# Nanobody replacements at the surface of a DUF4158 protein

The target was a DUF4158 domain-containing protein from Gammaproteobacteria.

Target sequence: MPIDFLTEEQKQNYGRYAAEPNEVQLSRYFILDENDLIFIAQRRGDQNRLGIALQLTSVRFLGAFLPDLALVPHNVQTFVATQLSISRTDILAEYAKREPTRWEHYAQIKKYGTVANSRW

Starting nanobody, numbered sequentially along the chain: EVQLVESGGGVVQPGGSLRLSCAASGFNTLLYKMYWYRQAAGIERELIASIFPFAATKYVDSVKGRFTISRDNSENTMYLQMNSLRAEDTGLYYCAAASLLSTDDTIDYWGQGTLVTVSS

A model of the two together, with the target as the first chain:
């Protein structure tokens, strides 16, 4: 029996949310510090700021970028959005429609993590 | 039981300094934005400073450069260093906390206040 026949679900579960992060996890991985806020503020538009912030904090927690920010639990979306003074999380639908923006944000996060490095 | 307890108020001459403390208990302060408000006689309570868990701060223009908000997350304590005090700084000073798990910025907890009197 081939060992490499893992289910697609098993392959896709790596680096994703299994449950809503609890309060200890939220306080440890999802708080934006001053450097994070400066980095995020360089994006134009609240949908891009929220989108890159969710990718940044999700990478810290999961070790991988998410293909779809709809996979981010609602409590995480609210926690991150509130720190940015963004009152609407439904703006993420506009972020999801722009795949070139998502790839651009991956590159920007990787570069930021290399320079900032204390949290990677 | 949630508590916010202010201390450090007192009588001081113009040009003097005071340091206020706000001791928090009964909740995870890392999930909260913290605030200092003040209320002079006959005036509505006004926000004067706010601080996120990792030191992003804001001030009302009338206190910028004179007041410094800070927090010690290990002691669950927030501070307000007040320098170059003026008679118009007289009032009751409150600490407050709002959950970062809600986008509406509603104050969830208020302290009882500590009185600051600036007089010759």
């Amino acid at each position: 029996m081939p060992i490499d026949f893992l289910t697609e679900e098993q392959k896709q579960n790596y680096g994703r949310y299994a449950a809503e992060p609890n309060e200890v996890q939220l306080s440890r991985y999802f708080i934006l510090d001053e450097n994070d806020l400066i980095f995020i503020a360089q994006r134009r538009g609240d949908q891009n700021r929220l989108g890159i912030a969710l990718q940044l904090t999700s990478v810290r927690f999961l070790g991988a970028f998410l293909p779809d920010l709809a996979l981010v639990p609602h409590n995480v979306q609210t926690f991150v959005a509130t720190q940015l003074s963004i009152s609407r999380t439904d703006i993420l639908a506009e972020y999801a429609k722009r795949e070139p923006t998502r790839w651009e944000h991956y590159a920007q996060i990787k570069k930021y993590g290399t320079v900032a490095n204390s949290r990677w | 039981e949630v508590q916010l307890v202010e201390s450090g108020g007192g009588v001081v001459q113009p040009g003097g300094s005071l340091r206020l403390s706000c001791a928090a208990s009964g909740f995870n302060t890392l999930l909260y934005k913290m605030y200092w408000y003040r209320q002079a006689a006959g005036i509505e309570r006004e926000l004067i400073a706010s601080i996120f868990p990792f030191a992003a701060t804001k001030y009302v223009d009338s206190v910028k450069g004179r007041f410094t908000i800070s927090r010690d997350n290990s002691e669950n304590t927030m501070y307000l260093q007040m320098n170059s005090l003026r008679a118009e700084d007289t009032g009751l000073y409150y600490c407050a906390a709002a959950s970062l798990l809600s986008t509406d910025d509603t104050i969830d907890y208020w302290g009882q206040g500590t009185l600051v009197t600036v007089s010759s």

All structures and binding effects described here were computed, and none was measured experimentally.

## The CDR3 and CDR2 loops

The first candidate carried Thr103Leu in the binder's CDR3. The starting design could not be placed reliably on the target, so the threonine had no assignable contacts. The model reported improved binding. The leucine rested against target Thr78 and Ser87, and its longer nonpolar side chain probably helped seat the loop by covering the carbon portions of those small polar residues. This candidate became the incumbent, the design on which further replacements were made.

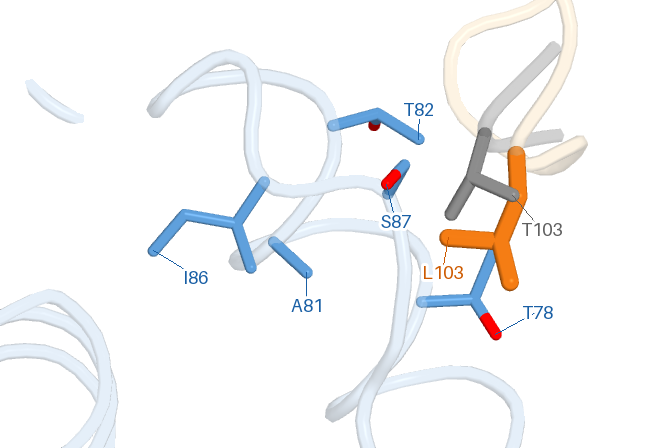
Thr103Leu near target Thr78, Thr82 and Ser87, with the old side chain in gray, the new one in orange and target residues in blue. Here and below, any dashes link polar atoms that lie close in one sampled model; the text counts only contacts that most of the models share.

Next came Phe54Gly in CDR2, removing a ring that lay against target Ile31 and Asp33. It was predicted to strengthen binding greatly. The glycine only grazed the target from Ile31 through Glu34, and binder Ala55 lost its packing against target Leu37. Contacts alone did not explain the gain, though glycine may have relieved crowding or allowed a more comfortable backbone turn. The incumbent now carried Phe54Gly/Thr103Leu.

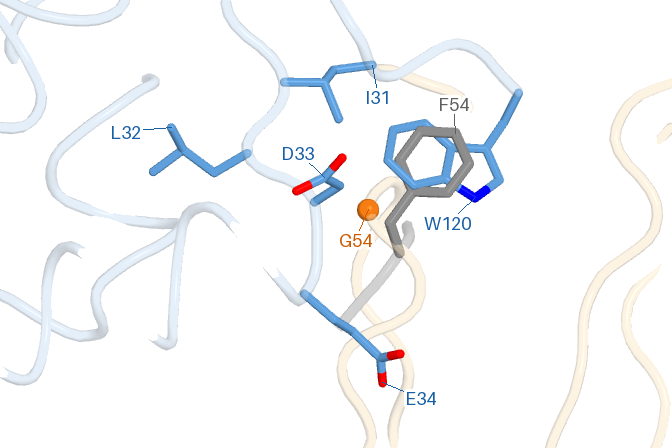
Phe54Gly beside target Ile31, Leu32, Asp33 and Glu34.

Pro53His/Ala55Lys changed the binder residues on either side of that glycine. The proline had rested on target Ile31, while the alanine had brushed target Glu34. Modelled binding strength seemed far lower than for the incumbent, and no reliable binding arrangement emerged. Losing proline's backbone restraint was a plausible cause, but this pair could not separate the two replacements, and both were dropped.

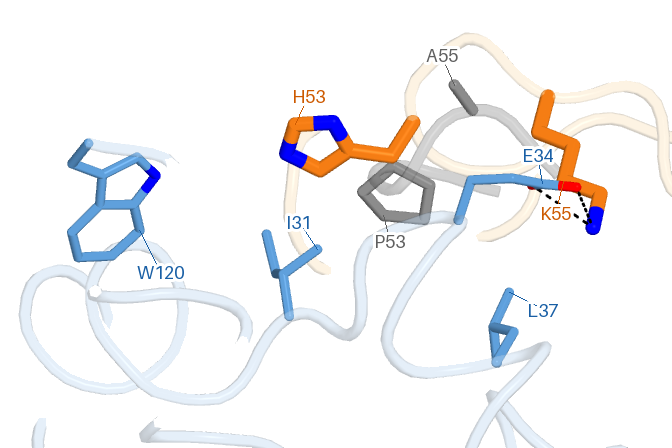
Pro53His/Ala55Lys near target Ile31, Glu34 and Leu37.

Leu101Ile altered a CDR3 residue that leaned on target Phe79. In the modelled complex, this was a strongly affinity-reducing change, and leucine stayed. Isoleucine still met Phe79, but binder Leu103 lost a contact with target Thr89. The two side chains are isomers, so moving the branch closer to the backbone may have disturbed the fit of the loop.

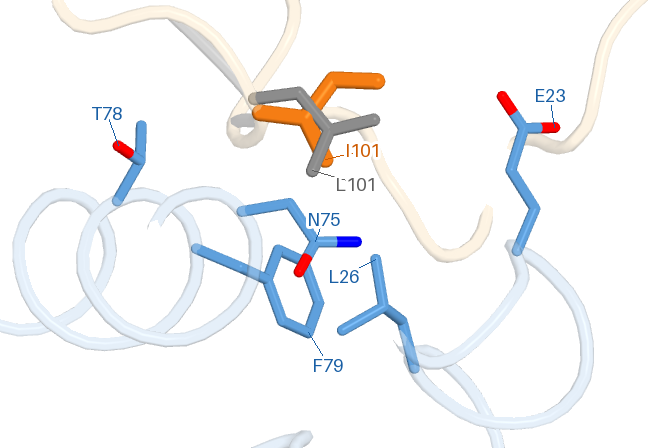
Leu101Ile among target Leu26, Asn75 and Phe79.

Ala56His/Leu100His involved both loops. Binder Ala56 had lightly touched target Glu34 and Leu37, while binder Leu100 had packed against target Phe79 and Thr82 and made a backbone hydrogen bond to the latter. The model indicated severely impaired binding, so the pair was set aside. His56 formed a hydrogen bond to target Ser85, and His100 kept only Phe79. The nanobody shifted, separating its Leu30, Phe52 and Leu101 from target Ser27, Gln83 and Phe79, respectively. One new hydrogen bond apparently could not make up for packing lost across all three loops.

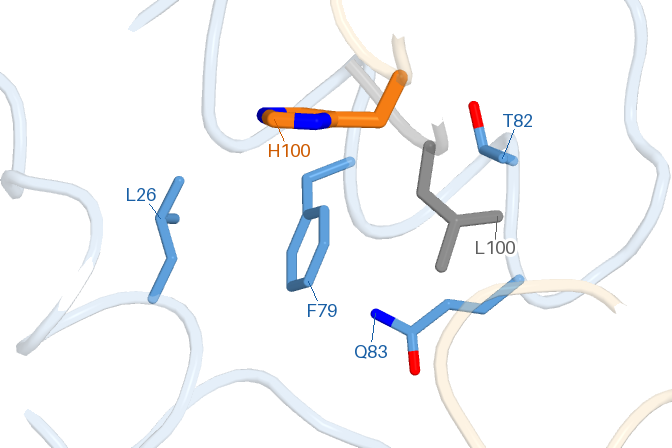
Leu100His near target Phe79, Thr82 and Gln83.

## CDR2 opposite target Ile31 and Glu34

Ala55Gly removed the methyl group from the binder residue that skimmed target Glu34. The screen predicted essentially unchanged binding, and the incumbent stood. Glycine made the same faint contact, suggesting that the methyl contributed little.

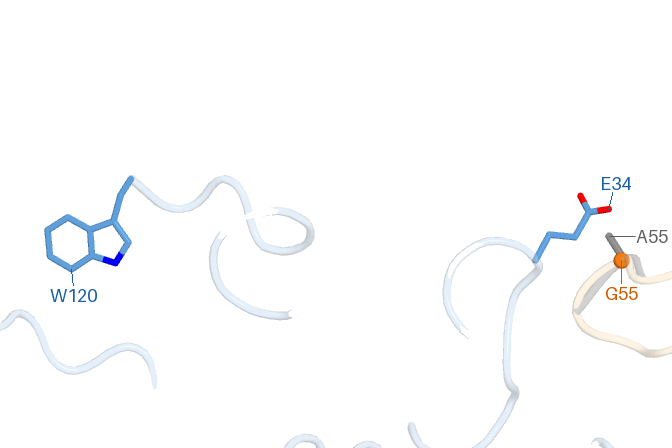
Ala55Gly with target Glu34 and Trp120.

Ala55Leu put a larger side chain at that same glancing contact with target Glu34. Computed binding strength seemed about level with the incumbent, so alanine was retained. Leucine also only skimmed Glu34, as might be expected at a tolerant position on the rim of the interface. Binder Leu103 lost target Thr89 here too, which suggested that this loss alone could not account for the Leu101Ile result.

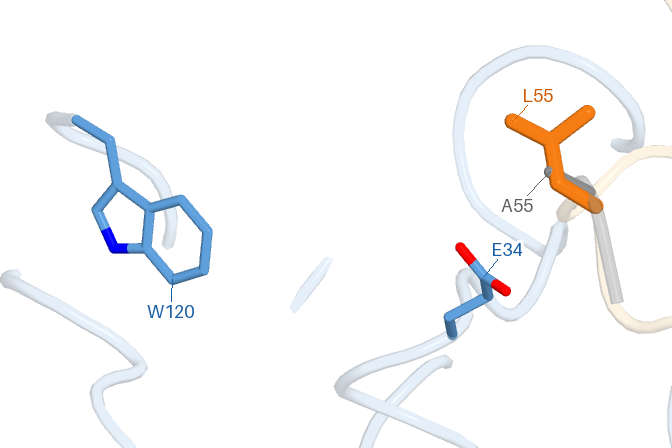
Ala55Leu with target Glu34 and Trp120.

Pro53Val replaced the binder proline that sat against target Ile31, this time with its neighbors left alone. The change was predicted to reduce affinity sharply and was rejected. The nanobody no longer had a dependable position on the target. Valine is nonpolar and close to proline in size, so the ring's shape or its hold on the backbone probably mattered more than hydrophobicity.

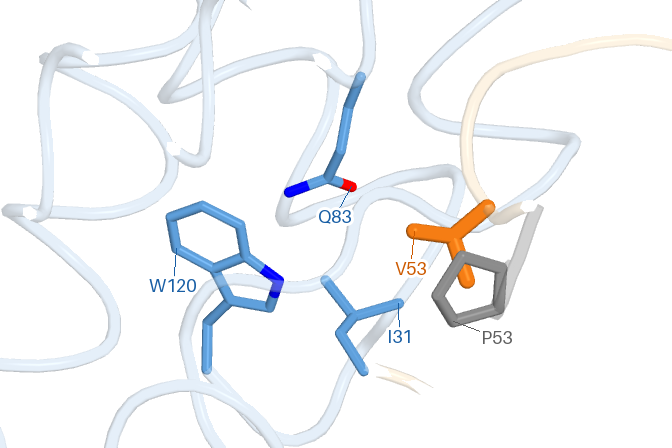
Pro53Val near target Ile31, Gln83 and Trp120.

Pro53Leu offered target Ile31 a longer, more flexible partner than the proline it had contacted. The model returned greatly impaired binding, again without a trustworthy complex, and proline stayed. Together with the valine and histidine candidates, this suggested that Pro53 helped shape the binder's CDR2 turn.

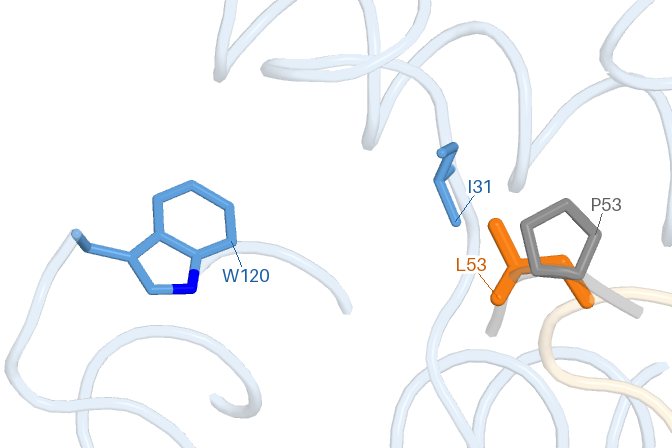
Pro53Leu near target Ile31 and Trp120.

## The surface from target Phe79 to Ile31

Leu100Thr placed a smaller, polar residue where the binder's leucine had covered target Phe79 and Thr82 and hydrogen-bonded to Thr82 through its backbone. It was predicted to weaken binding greatly and was discarded. No convincing placement was found. Threonine has the same backbone groups available for that bond, so the likelier problem was the loss of leucine's shape and nonpolar reach.

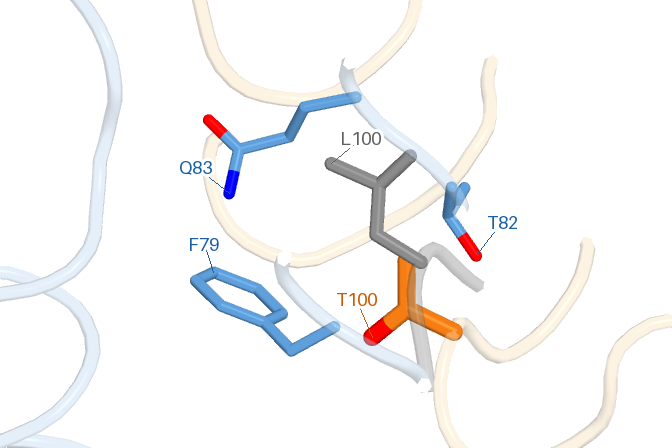
Leu100Thr beside target Phe79, Thr82 and Gln83.

In CDR1, Leu31Tyr enlarged a binder residue that bridged target Glu23, Ser27 and Phe79. Predicted binding strength fell far below that of the incumbent, which kept its leucine. Tyrosine held on to Glu23 alone. Its long, flat ring probably could not settle among the three partners as the compact leucine had.

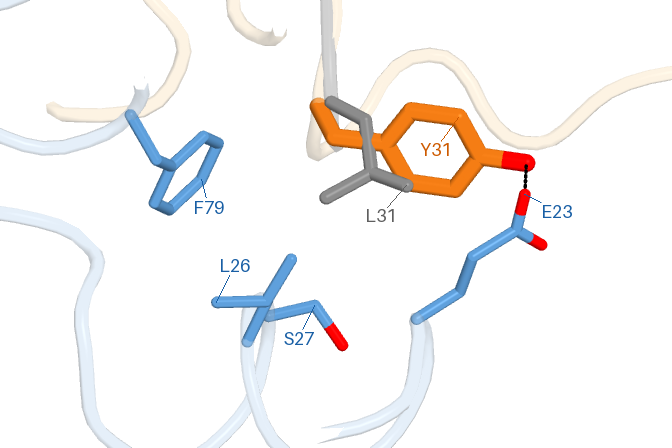
Leu31Tyr among target Glu23, Ser27 and Phe79.

Gly54Arg added a long, positively charged side chain where the binder had only grazed target Ile31 through Glu34. In the computed complex, this reduced affinity by a wide margin, and glycine remained. Arginine lay against target Ile31 and Asp33, as the original phenylalanine had, and binder Leu103 parted from target Thr89. Any attraction to the nearby acidic residues seemed too small to offset the added bulk or reduced backbone freedom.

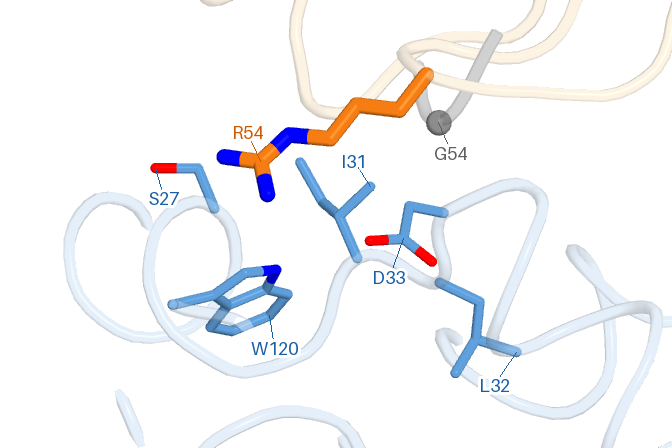
Gly54Arg beside target Ile31, Leu32 and Asp33.

Leu30Val shortened a CDR1 side chain that spanned target Ser27 and Ile31. The model showed impaired binding, and the replacement was not kept. Valine reached Ser27 but not Ile31, and the contact between binder Leu103 and target Thr89 was again absent. Leucine's extra carbon was probably needed to reach both partners.

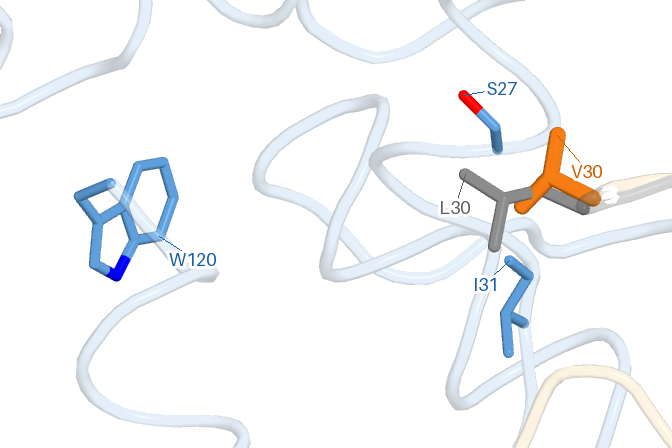
Leu30Val near target Ser27 and Ile31.

## Around target Thr82 and the adjoining CDR2 contacts

Leu100Gln put an amide in place of the binder leucine that packed against target Phe79 and Thr82. The screen predicted much weaker binding, and the incumbent was unchanged. As with threonine, the complex could not be modelled with confidence. Glutamine has ample length, so reach alone appeared insufficient, and burying a polar group against the phenyl ring was probably costly.

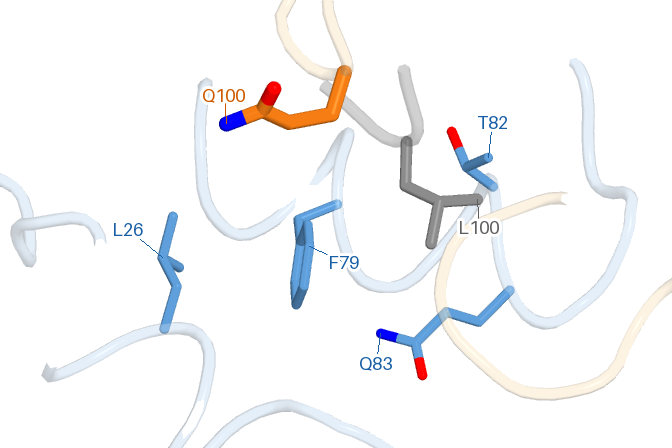
Leu100Gln among target Leu26, Phe79, Thr82 and Gln83.

Leu100Phe/Ser102Gln exchanged the same leucine on target Phe79 and Thr82 for an aromatic residue, and lengthened a binder serine that had brushed target Thr78 and Thr82. Modelled binding seemed far weaker than for the incumbent, so neither replacement was carried forward.

Phe100 contacted target Leu26, Asn75, Phe79 and Thr82, and its backbone hydrogen bond moved to target Thr78. Gln102 found no lasting partner. Binder Lys33 gained target Thr82, binder Pro53 left target Ile31 for Phe79 and Thr82, and binder Leu30 and Phe52 lost target Ser27 and Gln83, respectively. The ring may have won its contacts at the expense of the surrounding fit, although the glutamine could also have been responsible.

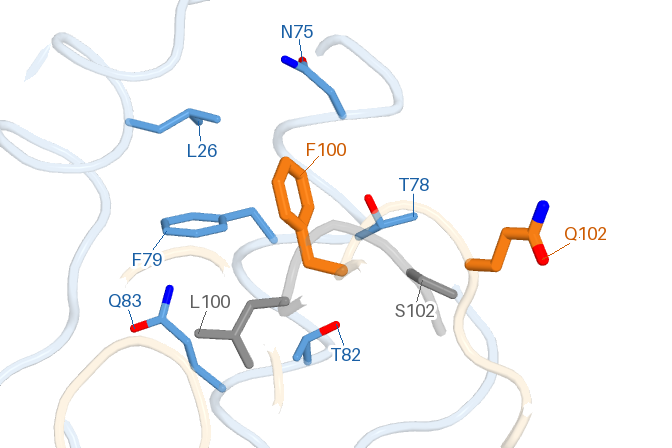
Leu100Phe/Ser102Gln near target Leu26, Asn75, Thr78, Phe79 and Thr82.

Phe52Leu/Asp105Leu changed a CDR2 ring that rested on target Gln83 and a CDR3 aspartate with no consistent target contact. The pair was predicted to enhance affinity and joined the incumbent. Leu52 preserved the Gln83 contact, while Leu105 added packing against target Thr82. Exchanging a charge for a nonpolar side chain may have extended the CDR3 patch, and the smaller residue at 52 may have fitted more easily, but neither was tested alone.

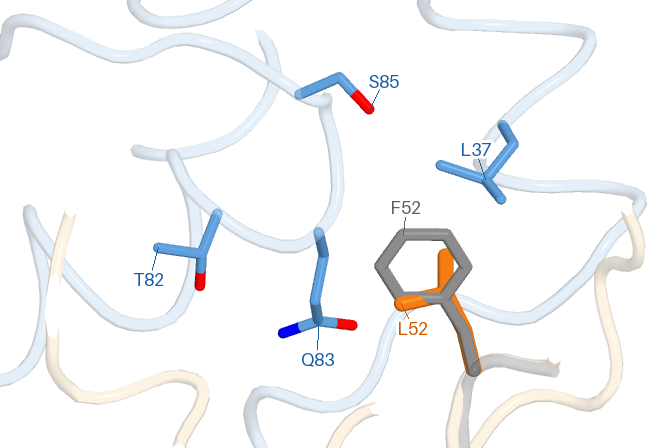
Phe52Leu near target Leu37, Thr82, Gln83 and Ser85.

On that background, Gly54Tyr introduced a phenol ring where the binder's glycine had lightly touched target Ile31 through Glu34. The model reported impaired binding, and glycine was retained. Tyrosine pressed against target Ile31 and Asp33, just as phenylalanine and arginine had. All three ranked below glycine, consistent with a need for clearance or backbone flexibility here.

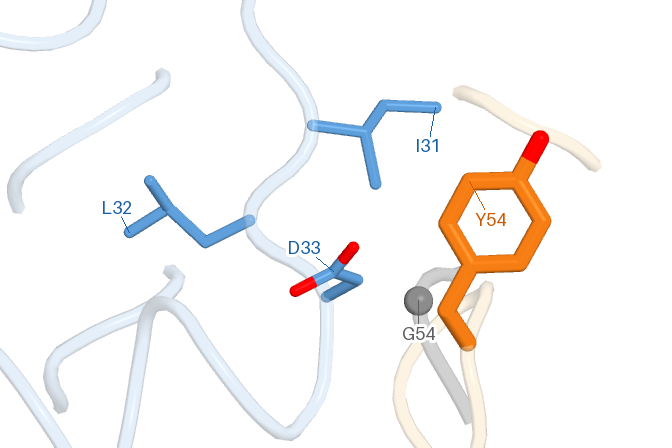
Gly54Tyr beside target Ile31, Leu32 and Asp33.

## The interface as a whole

The best design overall carried Phe52Leu/Phe54Gly/Thr103Leu/Asp105Leu. It had a confidently modelled interface and was predicted to bind far better than the start.

Final sequence: EVQLVESGGGVVQPGGSLRLSCAASGFNTLLYKMYWYRQAAGIERELIASILPGAATKYVDSVKGRFTISRDNSENTMYLQMNSLRAEDTGLYYCAAASLLSLDLTIDYWGQGTLVTVSS

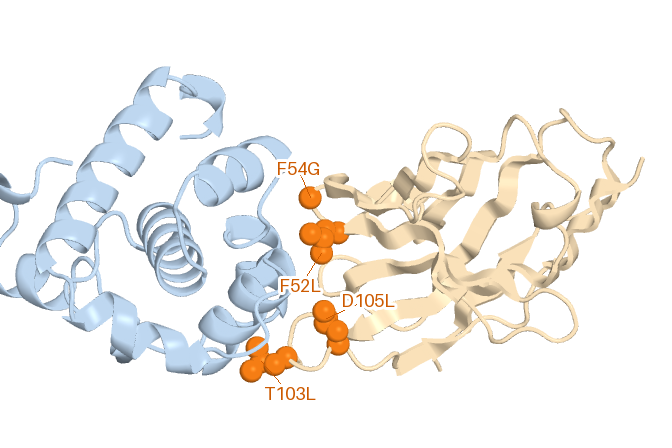
The whole final complex, with the target in pale blue, the binder in pale orange and side chains that differ from the start as orange spheres.

The predictions favored a leucine-rich binder surface laid across the target's helices, with Phe79 and Thr82 at the center of the site. In CDR3, Leu100 covered target Phe79, Thr82 and Gln83 and made the backbone hydrogen bond to Thr82. Binder Leu101 met target Leu26, Asn75 and Phe79, binder Leu103 reached target Thr78, Ser87 and Thr89, and binder Leu105 added to the cover over target Thr82. In CDR1, Leu30 spanned target Ser27 and Ile31, while Leu31 joined target Glu23, Ser27 and Phe79.

In CDR2, the predictions favored proline at 53, against target Ile31, followed by glycine at 54. Binder Leu52 on target Gln83 was supported only in combination with Leu105, and position 55 accepted glycine, alanine or leucine about equally.

The modelling argued against polar residues at binder position 100, bulky ones at 54 and replacing the proline at 53. Hydrophobic character was not enough, since valine at 30, tyrosine at 31 and isoleucine at 101 all lowered predicted binding. The favored side chains had the length and branching to fit their own spot while leaving all three loops seated on the target.